# Varying a nanobody against prefoldin subunit beta

The surface that the nanobody covered on prefoldin subunit beta, from a Candidatus Aenigmatarchaeota archaeon, took in a helix with charged and nonpolar side chains, an acidic loop, and a neighbouring strand.

Target sequence: MSELENLIGHLQMQNQQLQSLMMQKQTLMMQSKEIEKALEHVELATDDIYRSVGPILIKTSASDVKSQLEEEKEELDIKIKTLESQEKRLKDKLKENQEKIQNMMPAGQGG

Starting nanobody: DVQLVESGGGLVQAGGSLGLSCAASGTTFSNSIVGWYRQAPGKQREMVATSLATNLANYADSAKGRFTISRDNAKNTVYLQMNSLKPEDTAVYYCNYRSYSGGRLLADYWGQGTQVTVSS

Structure prediction before any mutation:
């Protein structure tokens, strides 16, 4: 009764947390892919590159942009790996709690 | 297939401004190099500006400080804002799309061009 209600509440909260993590991960993965493609394009450049920062246009070099993009991608990839670890742990806990709820509901044990 | 349609050309007095746009169909600009080239009578086609990514661009020496390229990947459109125009900017302006994978050119498409005429 009270224990079952607590488990159902935990499951609902964990599902919300999982959806939030998955959305964050997808956003970072898209940004990392965009940086990877920009790096490919920068490798094709032969002269100075201009970088836009709001209304400001900054003259830069292909090597400097490459270094900056590589650092940005590395930071994103680290965050993605952290989110993947958190996602796995949360999925495991969800599975664990779902099994506990099933075991507390004998009528649902047939499956 | 891919089609690129330029617009915004016309007649303008020296010192004036003009904005060009190029809309694409049959492809997406995301993850591609898109740019503007021009060809004046009796001259070879030359690069004016290329967008390497949303916030990264190359410019020809003749365009630096006067022209600005920008892109809107959601609208599949690339723009060229031209300020402080000079008679030597008179040319047909062409939109170009190029895509690469692993450093290899996969696609290279051109628009039909739009005429820009700058009177003295």
């Amino acid at each position: 009764m009270s224990e079952l209600e607590n488990l159902i509440g935990h499951l609902q909260m964990q599902n919300q947390q999982l959806q939030s993590l998955m959305m964050q991960k997808q956003t970072l993965m898209m940004q990392s892919k965009e940086i990877e493609k920009a790096l490919e394009h920068v490798e094709l450049a032969t002269d100075d590159i201009y970088r836009s920062v709001g209304p400001i246009l900054i003259k830069t070099s292909a090597s400097d942009v490459k270094s900056q993009l590589e650092e940005e991608k590395e930071e994103l990839d680290i965050k993605i790996k952290t989110l993947e670890s958190q996602e796995k742990r949360l999925k495991d806990k969800l599975k664990e709690n779902q099994e506990k709820i099933q075991n507390m509901m004998p009528a649902g044990q047939g499956g | 297939d891919v089609q690129l349609v330029e617009s915004g050309g016309g007649l303008v007095q020296a010192g004036g401004s003009l904005g060009l746009s190029c809309a694409a169909s049959g492809t997406t600009f995301s993850n591609s190099i898109v740019g503007w080239y021009r060809q004046a009578p009796g001259k070879q086609r030359e690069m004016v500006a290329t967008s390497l990514a949303t916030n990264l661009a190359n410019y020809a020496d003749s365009a630096k400080g006067r022209f600005t390229i920008s892109r809107d990947n959601a609208k599949n459109t690339v723009y060229l804002q031209m300020n402080s125009l000079k008679p030597e900017d008179t040319a047909v302006y062409y939109c170009n799309y190029r895509s690469y994978s692993g450093g290899r050119l996969l696609a290279d498409y051109w628009g039909q061009g739009t005429q820009v005429t700058v009177s003295s």

Every structure and binding effect described here came from computation, with nothing measured. Residues are numbered sequentially along each chain, without an antibody numbering scheme.

At the start, the binder's CDR1 and CDR3 loops met the target helix around Lys37, Glu40 and His41, while CDR2 paired backbone to backbone with the target strand at Tyr50 and Ser52. Each variant was built on the incumbent, the best design so far, and compared with it. All changes were in the binder.

## Tyr59Phe

The Tyr59Phe change did not appreciably alter predicted affinity, and the incumbent stayed. Without its hydroxyl, this CDR2 ring still lay against target Tyr50, and both it and binder Thr68 reached target Leu57. The hydroxyl therefore seemed dispensable.

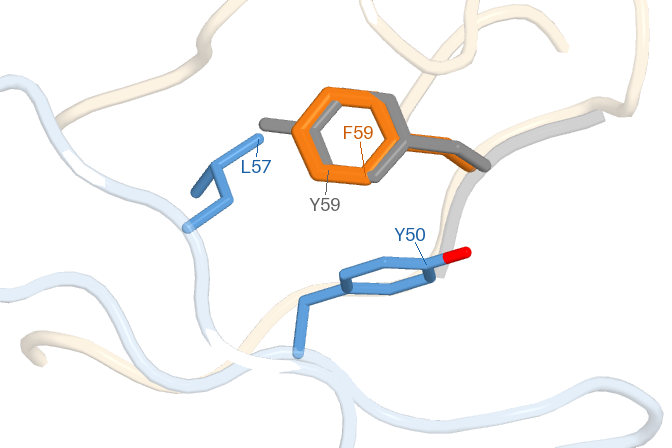
Tyr59Phe beside target Tyr50 and Leu57, with the old side chain gray, the new one orange and target residues blue. Throughout, dashed lines are the polar contacts of just the one model drawn; the text follows the consensus of the predictions, so the two can differ.

## Leu52Thr

For Leu52Thr, predicted affinity was severely compromised, and the change was dropped. In CDR2, leucine had nestled against target His41 and Ile49, with a backbone hydrogen bond to His41. The variant could not be placed reliably on the target, perhaps because threonine was too short and polar to bridge those residues.

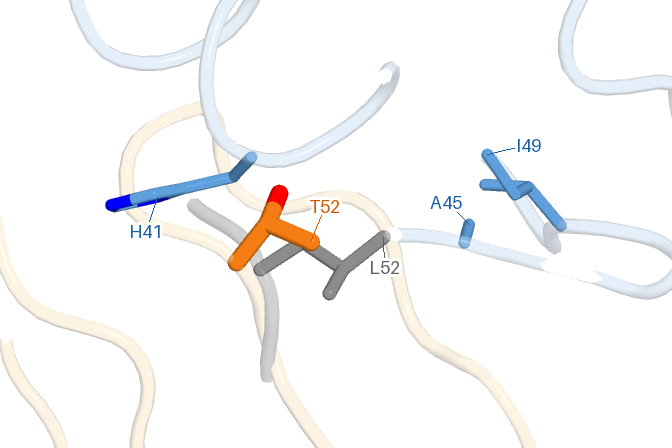
Leu52Thr laid onto the incumbent's pose, with target His41, Ala45 and Ile49.

## Ile33Leu/Ser101Asp

Ile33Leu/Ser101Asp likely made a tighter binder, by prediction, and became the incumbent. CDR1 residue 33 kept its contact with target His41, and binder Asn31 gained one with target Glu34. In CDR3, Ser101 had made a backbone hydrogen bond to target Glu40, whereas aspartate formed a salt bridge with target Lys37. That charge pairing was a plausible source of the gain, though neither change was tested alone.

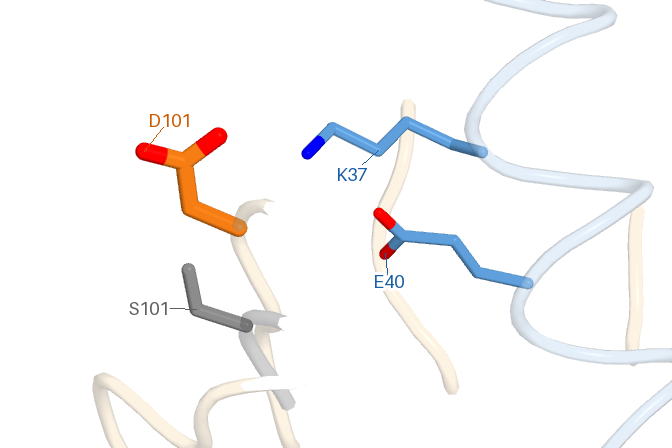
Ser101Asp beside target Lys37 and Glu40.

## Asn31Gly/Ser32Ala/Asn58Thr

The Asn31Gly/Ser32Ala/Asn58Thr changes increased predicted affinity and were carried forward. In CDR1, Gly31 gave up asparagine's packing against target Glu34 and Lys37, but binder Ser30 gained a hydrogen bond to Glu34. Residue 32 only grazed target His41, before and after.

In CDR2, Asn58 had by then only skimmed the acidic loop, whereas threonine settled against target Asp47 and Ile49. Its compact, partly polar side chain may have suited that mixed surface, but the credit could not be divided among the changes.

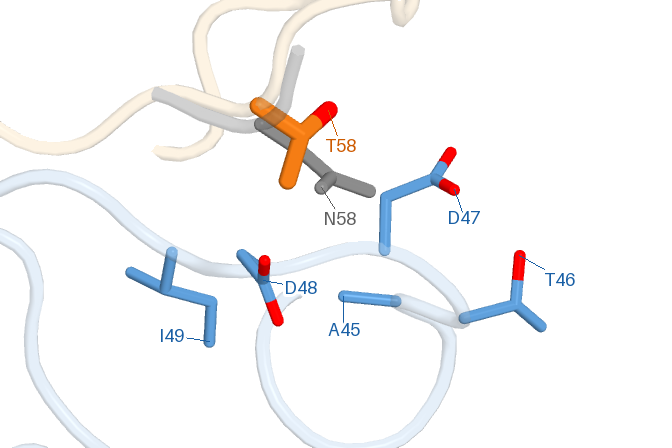
Asn58Thr beside the target stretch from Ala45 to Ile49.

## Asn55Gly

With Asn55Gly, predicted affinity fell steeply, and the incumbent was kept. Asn55 in CDR2 had rested against target Ser52 and hydrogen-bonded to it backbone to backbone. No dependable binding geometry emerged with glycine, which can make the same bond but may have loosened the loop while removing the side-chain contact.

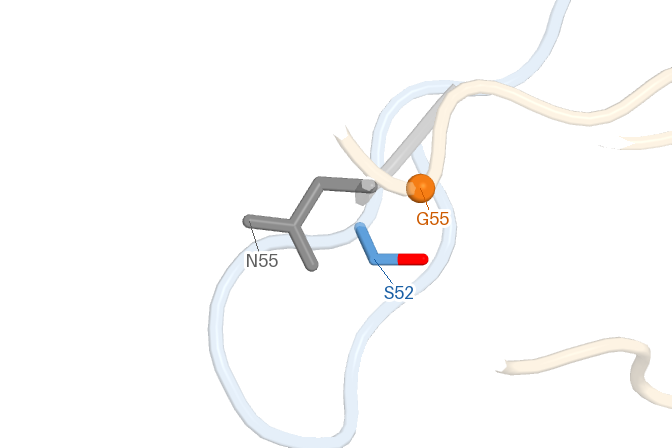
Asn55Gly laid onto the incumbent's pose, with target Ser52.

## Gly102Lys

Gly102Lys left the binder neither tighter nor looser in the prediction and was not adopted. This CDR3 position lost its backbone hydrogen bond to target Glu40, and lysine merely brushed that residue. An opposite charge nearby did not produce a salt bridge.

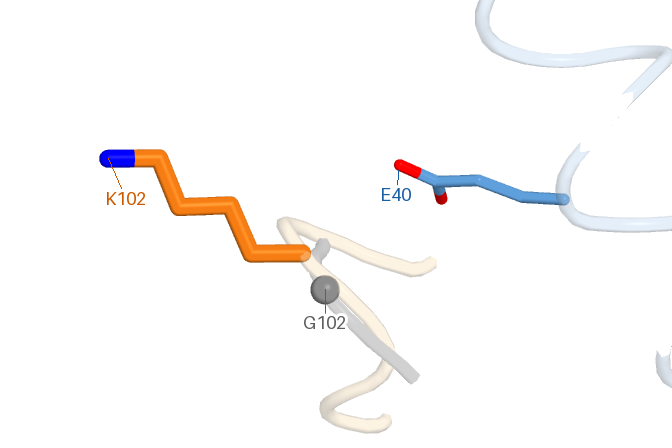
Gly102Lys beside target Glu40.

## Asn55Gly/Tyr59Leu

The Asn55Gly/Tyr59Leu changes greatly decreased predicted affinity and were discarded. Asn55 had contacted target Ser52, and Tyr59 had covered target Tyr50 and Leu57, but the variant had no convincing placement. Since Asn55Gly alone had done similar damage, the effect of losing the aromatic ring remained unknown.

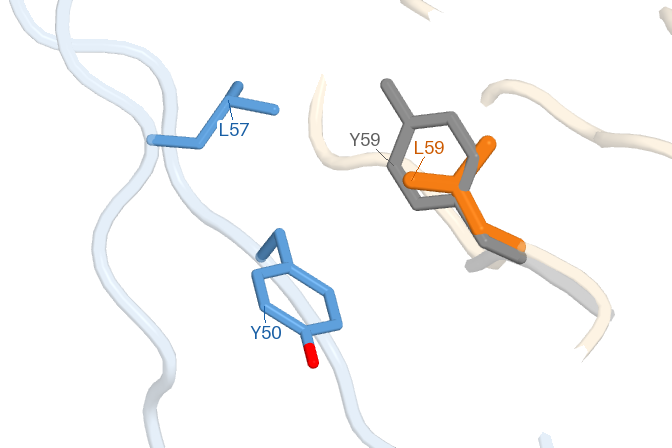
Tyr59Leu laid onto the incumbent's pose, with target Tyr50 and Leu57.

## Leu56Val/Thr58Val/Tyr59Val

For Leu56Val/Thr58Val/Tyr59Val, predicted affinity was badly compromised, so the incumbent remained. Leu56 had lain against target Arg51 and Val65, Thr58 against Asp47 and Ile49, and Tyr59 against Tyr50 and Leu57. The variant's orientation on the target was uncertain. Valine shortened the side chains at 56 and 59 and removed the hydroxyl at 58, any of which could have mattered.

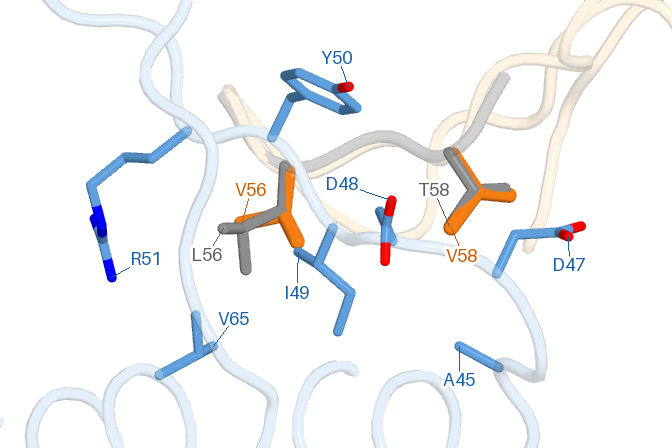
Leu56Val and Thr58Val laid onto the incumbent's pose, with target residues including Asp47, Ile49, Arg51 and Val65.

## Asn55Asp

Asn55Asp was predicted to bind about as tightly as the incumbent, which stayed. Aspartate, close to asparagine in shape, preserved both the backbone hydrogen bond and the packing with target Ser52. Set beside the glycine result, this suggested that a side chain mattered here more than its charge.

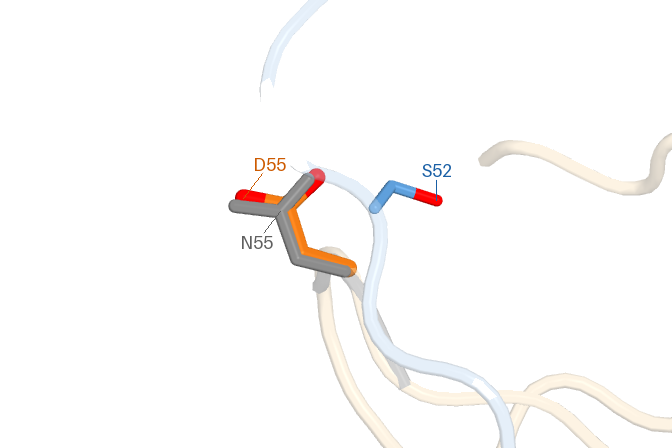
Asn55Asp beside target Ser52.

## Ala32Asp/Leu56Phe

The Ala32Asp/Leu56Phe changes sharply decreased predicted affinity and were rejected. Asp32 lightly touched target Lys37 as well as His41, and Phe56 added target Ile49 and Leu69 to leucine's partners, Arg51 and Val65. Elsewhere, binder Asn55 lost its packing on target Ser52, and binder Asp101 its salt bridge to Lys37. Either the bulky ring or the new charge may have shifted the fit.

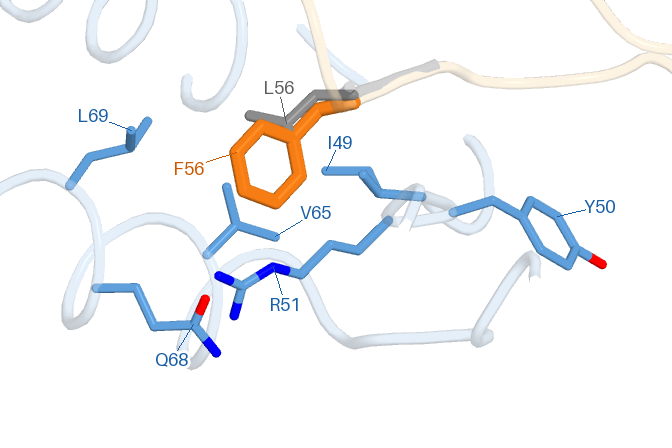
Leu56Phe among target residues including Ile49, Arg51, Val65 and Leu69.

## Leu33Asn/Thr58Met

With Leu33Asn/Thr58Met, predicted affinity was much reduced, and the pair was set aside. Asn33 still met target His41, though with a more polar side chain. Met58 kept target Asp47 but exchanged Ile49 for Ala45. Poorer nonpolar packing at either position could have been responsible.

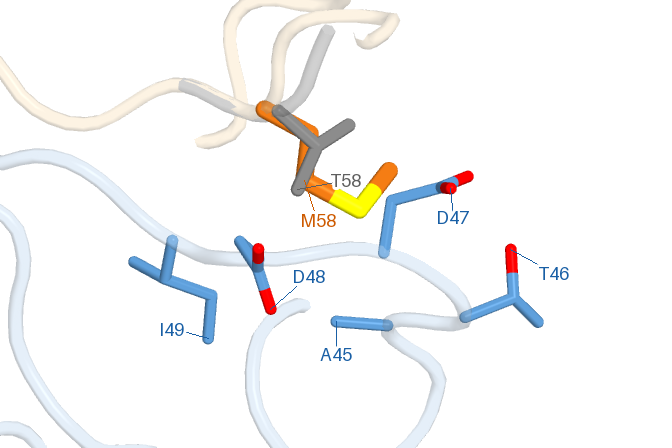
Thr58Met beside the target stretch from Ala45 to Ile49.

## Thr58Leu

Thr58Leu made a far looser binder in the prediction and was not kept. Leucine retained target Ile49 but exchanged Asp47 for Ala45, and the salt bridge from binder framework Lys64 to target Asp48 disappeared. A larger, wholly nonpolar side chain apparently fitted the acidic loop less well than threonine.

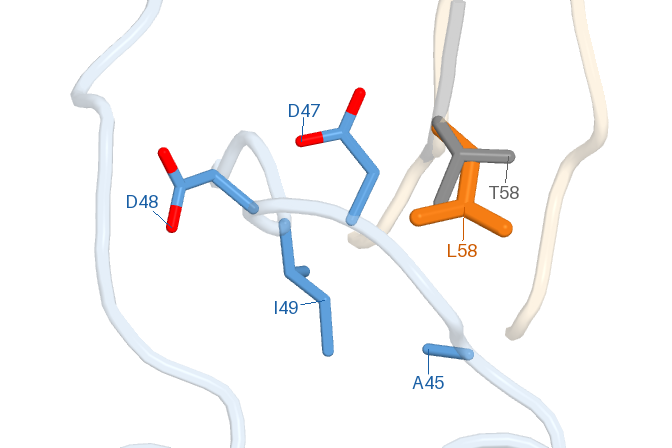
Thr58Leu beside target Ala45, Asp47, Asp48 and Ile49.

## Ala53His

The Ala53His change increased predicted affinity, and this variant became the incumbent. In CDR2, alanine had scarcely reached target Ala38, whereas histidine lay against Glu34, Ile35 and Ala38. Binder Ser30 also gained packing with target Glu34, and binder Leu56 with target Leu69. The ring probably filled unused space along the helix, where its polar edges and flat faces suited mixed neighbours.

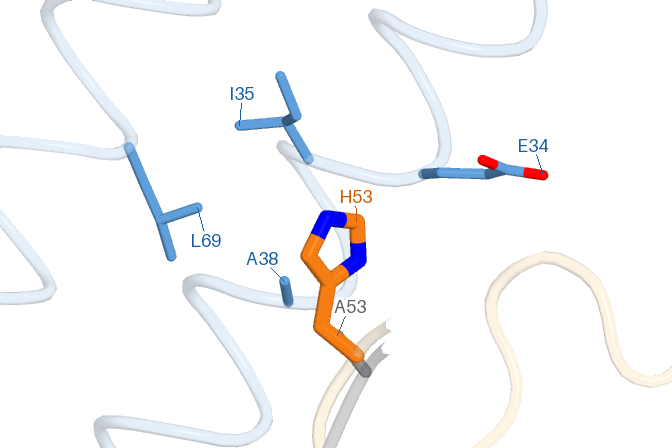
Ala53His with target Glu34, Ile35, Ala38 and Leu69.

## Leu33Ile/Leu56Glu/Tyr100Trp

For Leu33Ile/Leu56Glu/Tyr100Trp, predicted affinity was heavily compromised, and the incumbent stood. Leu33 had contacted target His41, and Leu56 had contacted Arg51, Val65 and Leu69. Tyr100 in CDR3 had leaned on target Leu44, with a backbone hydrogen bond to Lys37. No trustworthy complex emerged. Putting glutamate against Val65 and Leu69 was one possible cause, and enlarging the ring at 100 another.

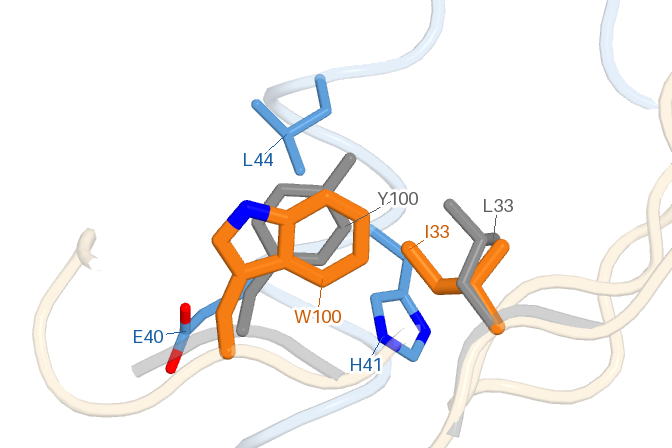
Tyr100Trp and Leu33Ile laid onto the incumbent's pose, with target Glu40, His41 and Leu44.

## Gly31Val/Thr58Asp/Gly102Phe

Gly31Val/Thr58Asp/Gly102Phe was predicted to make a much looser binder and was dropped. Gly31 had skimmed the target helix, Thr58 had met Asp47 and Ile49, and Gly102 had hydrogen-bonded to Glu40 through its backbone. The variant could not be positioned with confidence. Aspartate at 58 might have been repelled by target Asp47 and Asp48, although that change was not isolated.

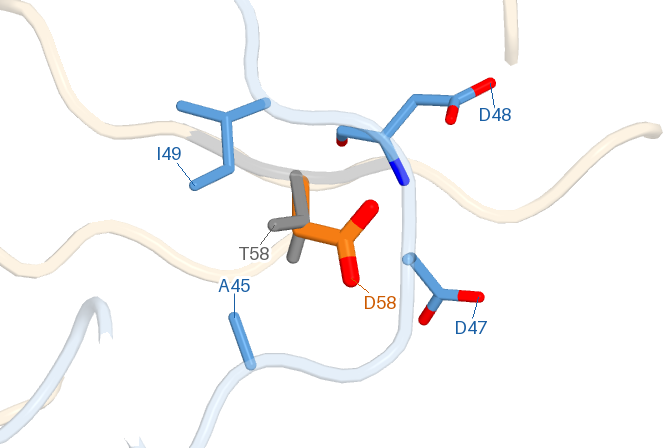
Thr58Asp laid onto the incumbent's pose, with target Ala45, Asp47, Asp48 and Ile49.

## Leu33Ile/Thr58Asn/Asp101Ser

The Leu33Ile/Thr58Asn/Asp101Ser changes, all returns to starting residues, greatly decreased predicted affinity and were rejected. Ile33 still met target His41. Asn58 kept target Asp47 and hydrogen-bonded to the Asp48 backbone, but lost Ile49. Ser101 gave up the salt bridge to target Lys37, a loss apparently not offset by removing a like charge near Glu40.

Binder Leu52, His53 and Leu56 also lost contact with target Val42, Ile35 and Leu69, respectively. The result supported the earlier changes as a group without singling one out.

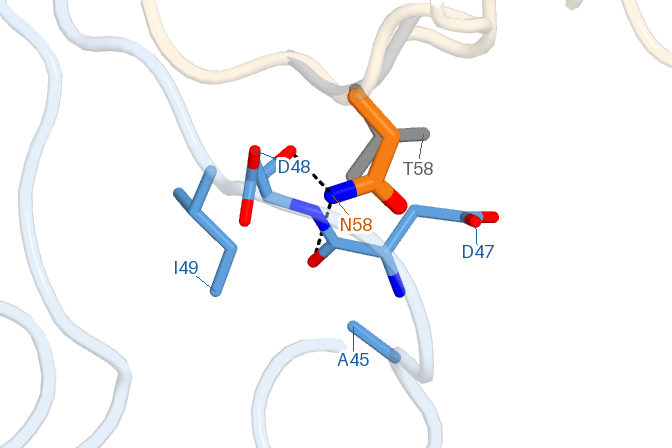
Thr58Asn beside target Ala45, Asp47, Asp48 and Ile49.

## Gly102Tyr

With Gly102Tyr, predicted affinity was essentially unaltered, and the incumbent stayed. The backbone hydrogen bond to target Glu40 survived, and the ring found no new partner. As with lysine, the position seemed to accept a large side chain without profiting from it.

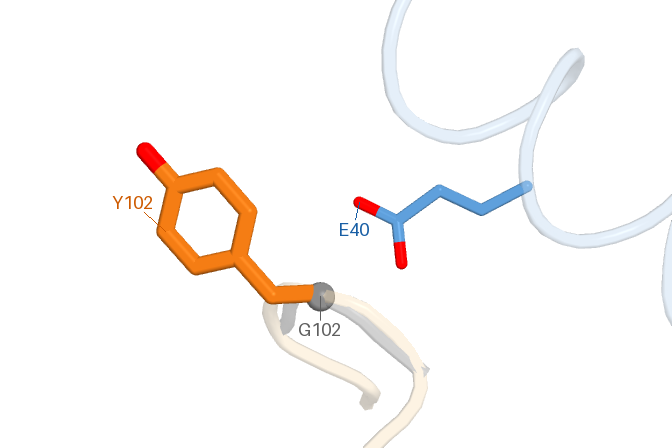
Gly102Tyr beside target Glu40.

## Leu56Arg/Gly103Ala

Leu56Arg/Gly103Ala made a far looser binder, by prediction, and was discarded. Leu56 had sat against target Arg51, Val65 and Leu69, while the Gly103 backbone in CDR3 had hydrogen-bonded to target Glu40. No reliable binding mode was found. Arginine would have brought positive charge next to Arg51, and alanine might have restricted the CDR3 backbone.

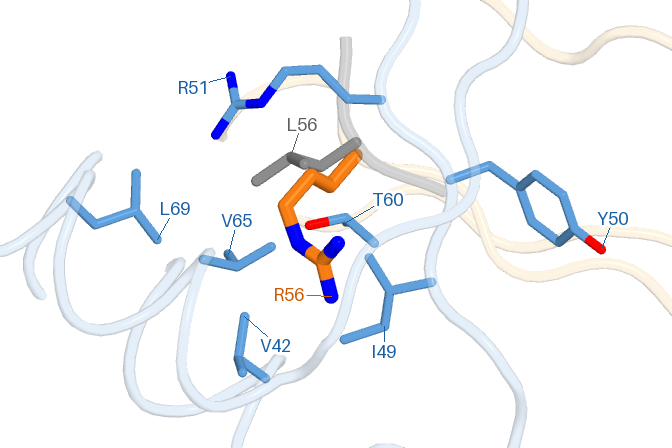
Leu56Arg laid onto the incumbent's pose, with target residues including Arg51, Val65 and Leu69.

## Gly31Ser/Leu56Gln/Asp101His

The Gly31Ser/Leu56Gln/Asp101His changes steeply decreased predicted affinity and were not adopted. Gly31 had touched the target helix only lightly, but Leu56 had supplied nonpolar packing against target Val65 and Leu69, and Asp101 the salt bridge to Lys37. The variant's placement was unresolved. Added polarity at 56 and lost negative charge at 101 were both plausible causes.

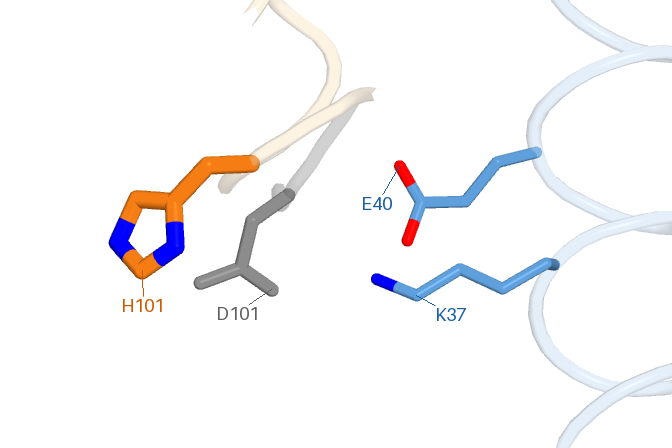
Asp101His laid onto the incumbent's pose, with target Lys37 and Glu40.

## What the target wanted

The best design carried Asn31Gly/Ser32Ala/Ile33Leu/Ala53His/Asn58Thr/Ser101Asp. It was predicted to bind far better than the starting nanobody, through a confidently modelled interface.

Final nanobody: DVQLVESGGGLVQAGGSLGLSCAASGTTFSGALVGWYRQAPGKQREMVATSLHTNLATYADSAKGRFTISRDNAKNTVYLQMNSLKPEDTAVYYCNYRSYDGGRLLADYWGQGTQVTVSS

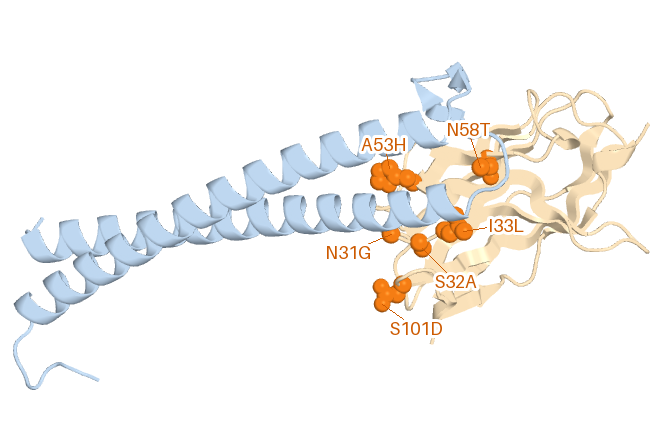
The final complex, with the target pale blue, the binder pale orange and side chains that differ from the start as orange spheres.

CDR2 carried much of the interface. The predictions favored leucine at binder position 52, against target His41, Val42 and Ile49, and histidine at 53, against Glu34, Ile35 and Ala38. The backbones of binder residues 55 and 57 paired with the target strand, with asparagine or aspartate accepted at 55. Compact threonine suited position 58 beside the acidic loop, and either tyrosine or phenylalanine served at 59 against target Tyr50. Leucine appeared to suit 56, although every replacement there came with other changes.

Along the helix, the favored design placed binder Ser30 at target Glu34, Leu33 at His41, Tyr100 at Leu44 and a negatively charged Asp101 at Lys37. Its Gly102 and Gly103 backbones met target Glu40, and larger side chains at 102 brought no predicted benefit.

The predictions argued most directly against threonine at 52, glycine at 55 and leucine at 58. More tentatively, they discouraged polar, charged or differently sized residues at 56, negative charge facing the acidic loop, and giving up the salt bridge to target Lys37.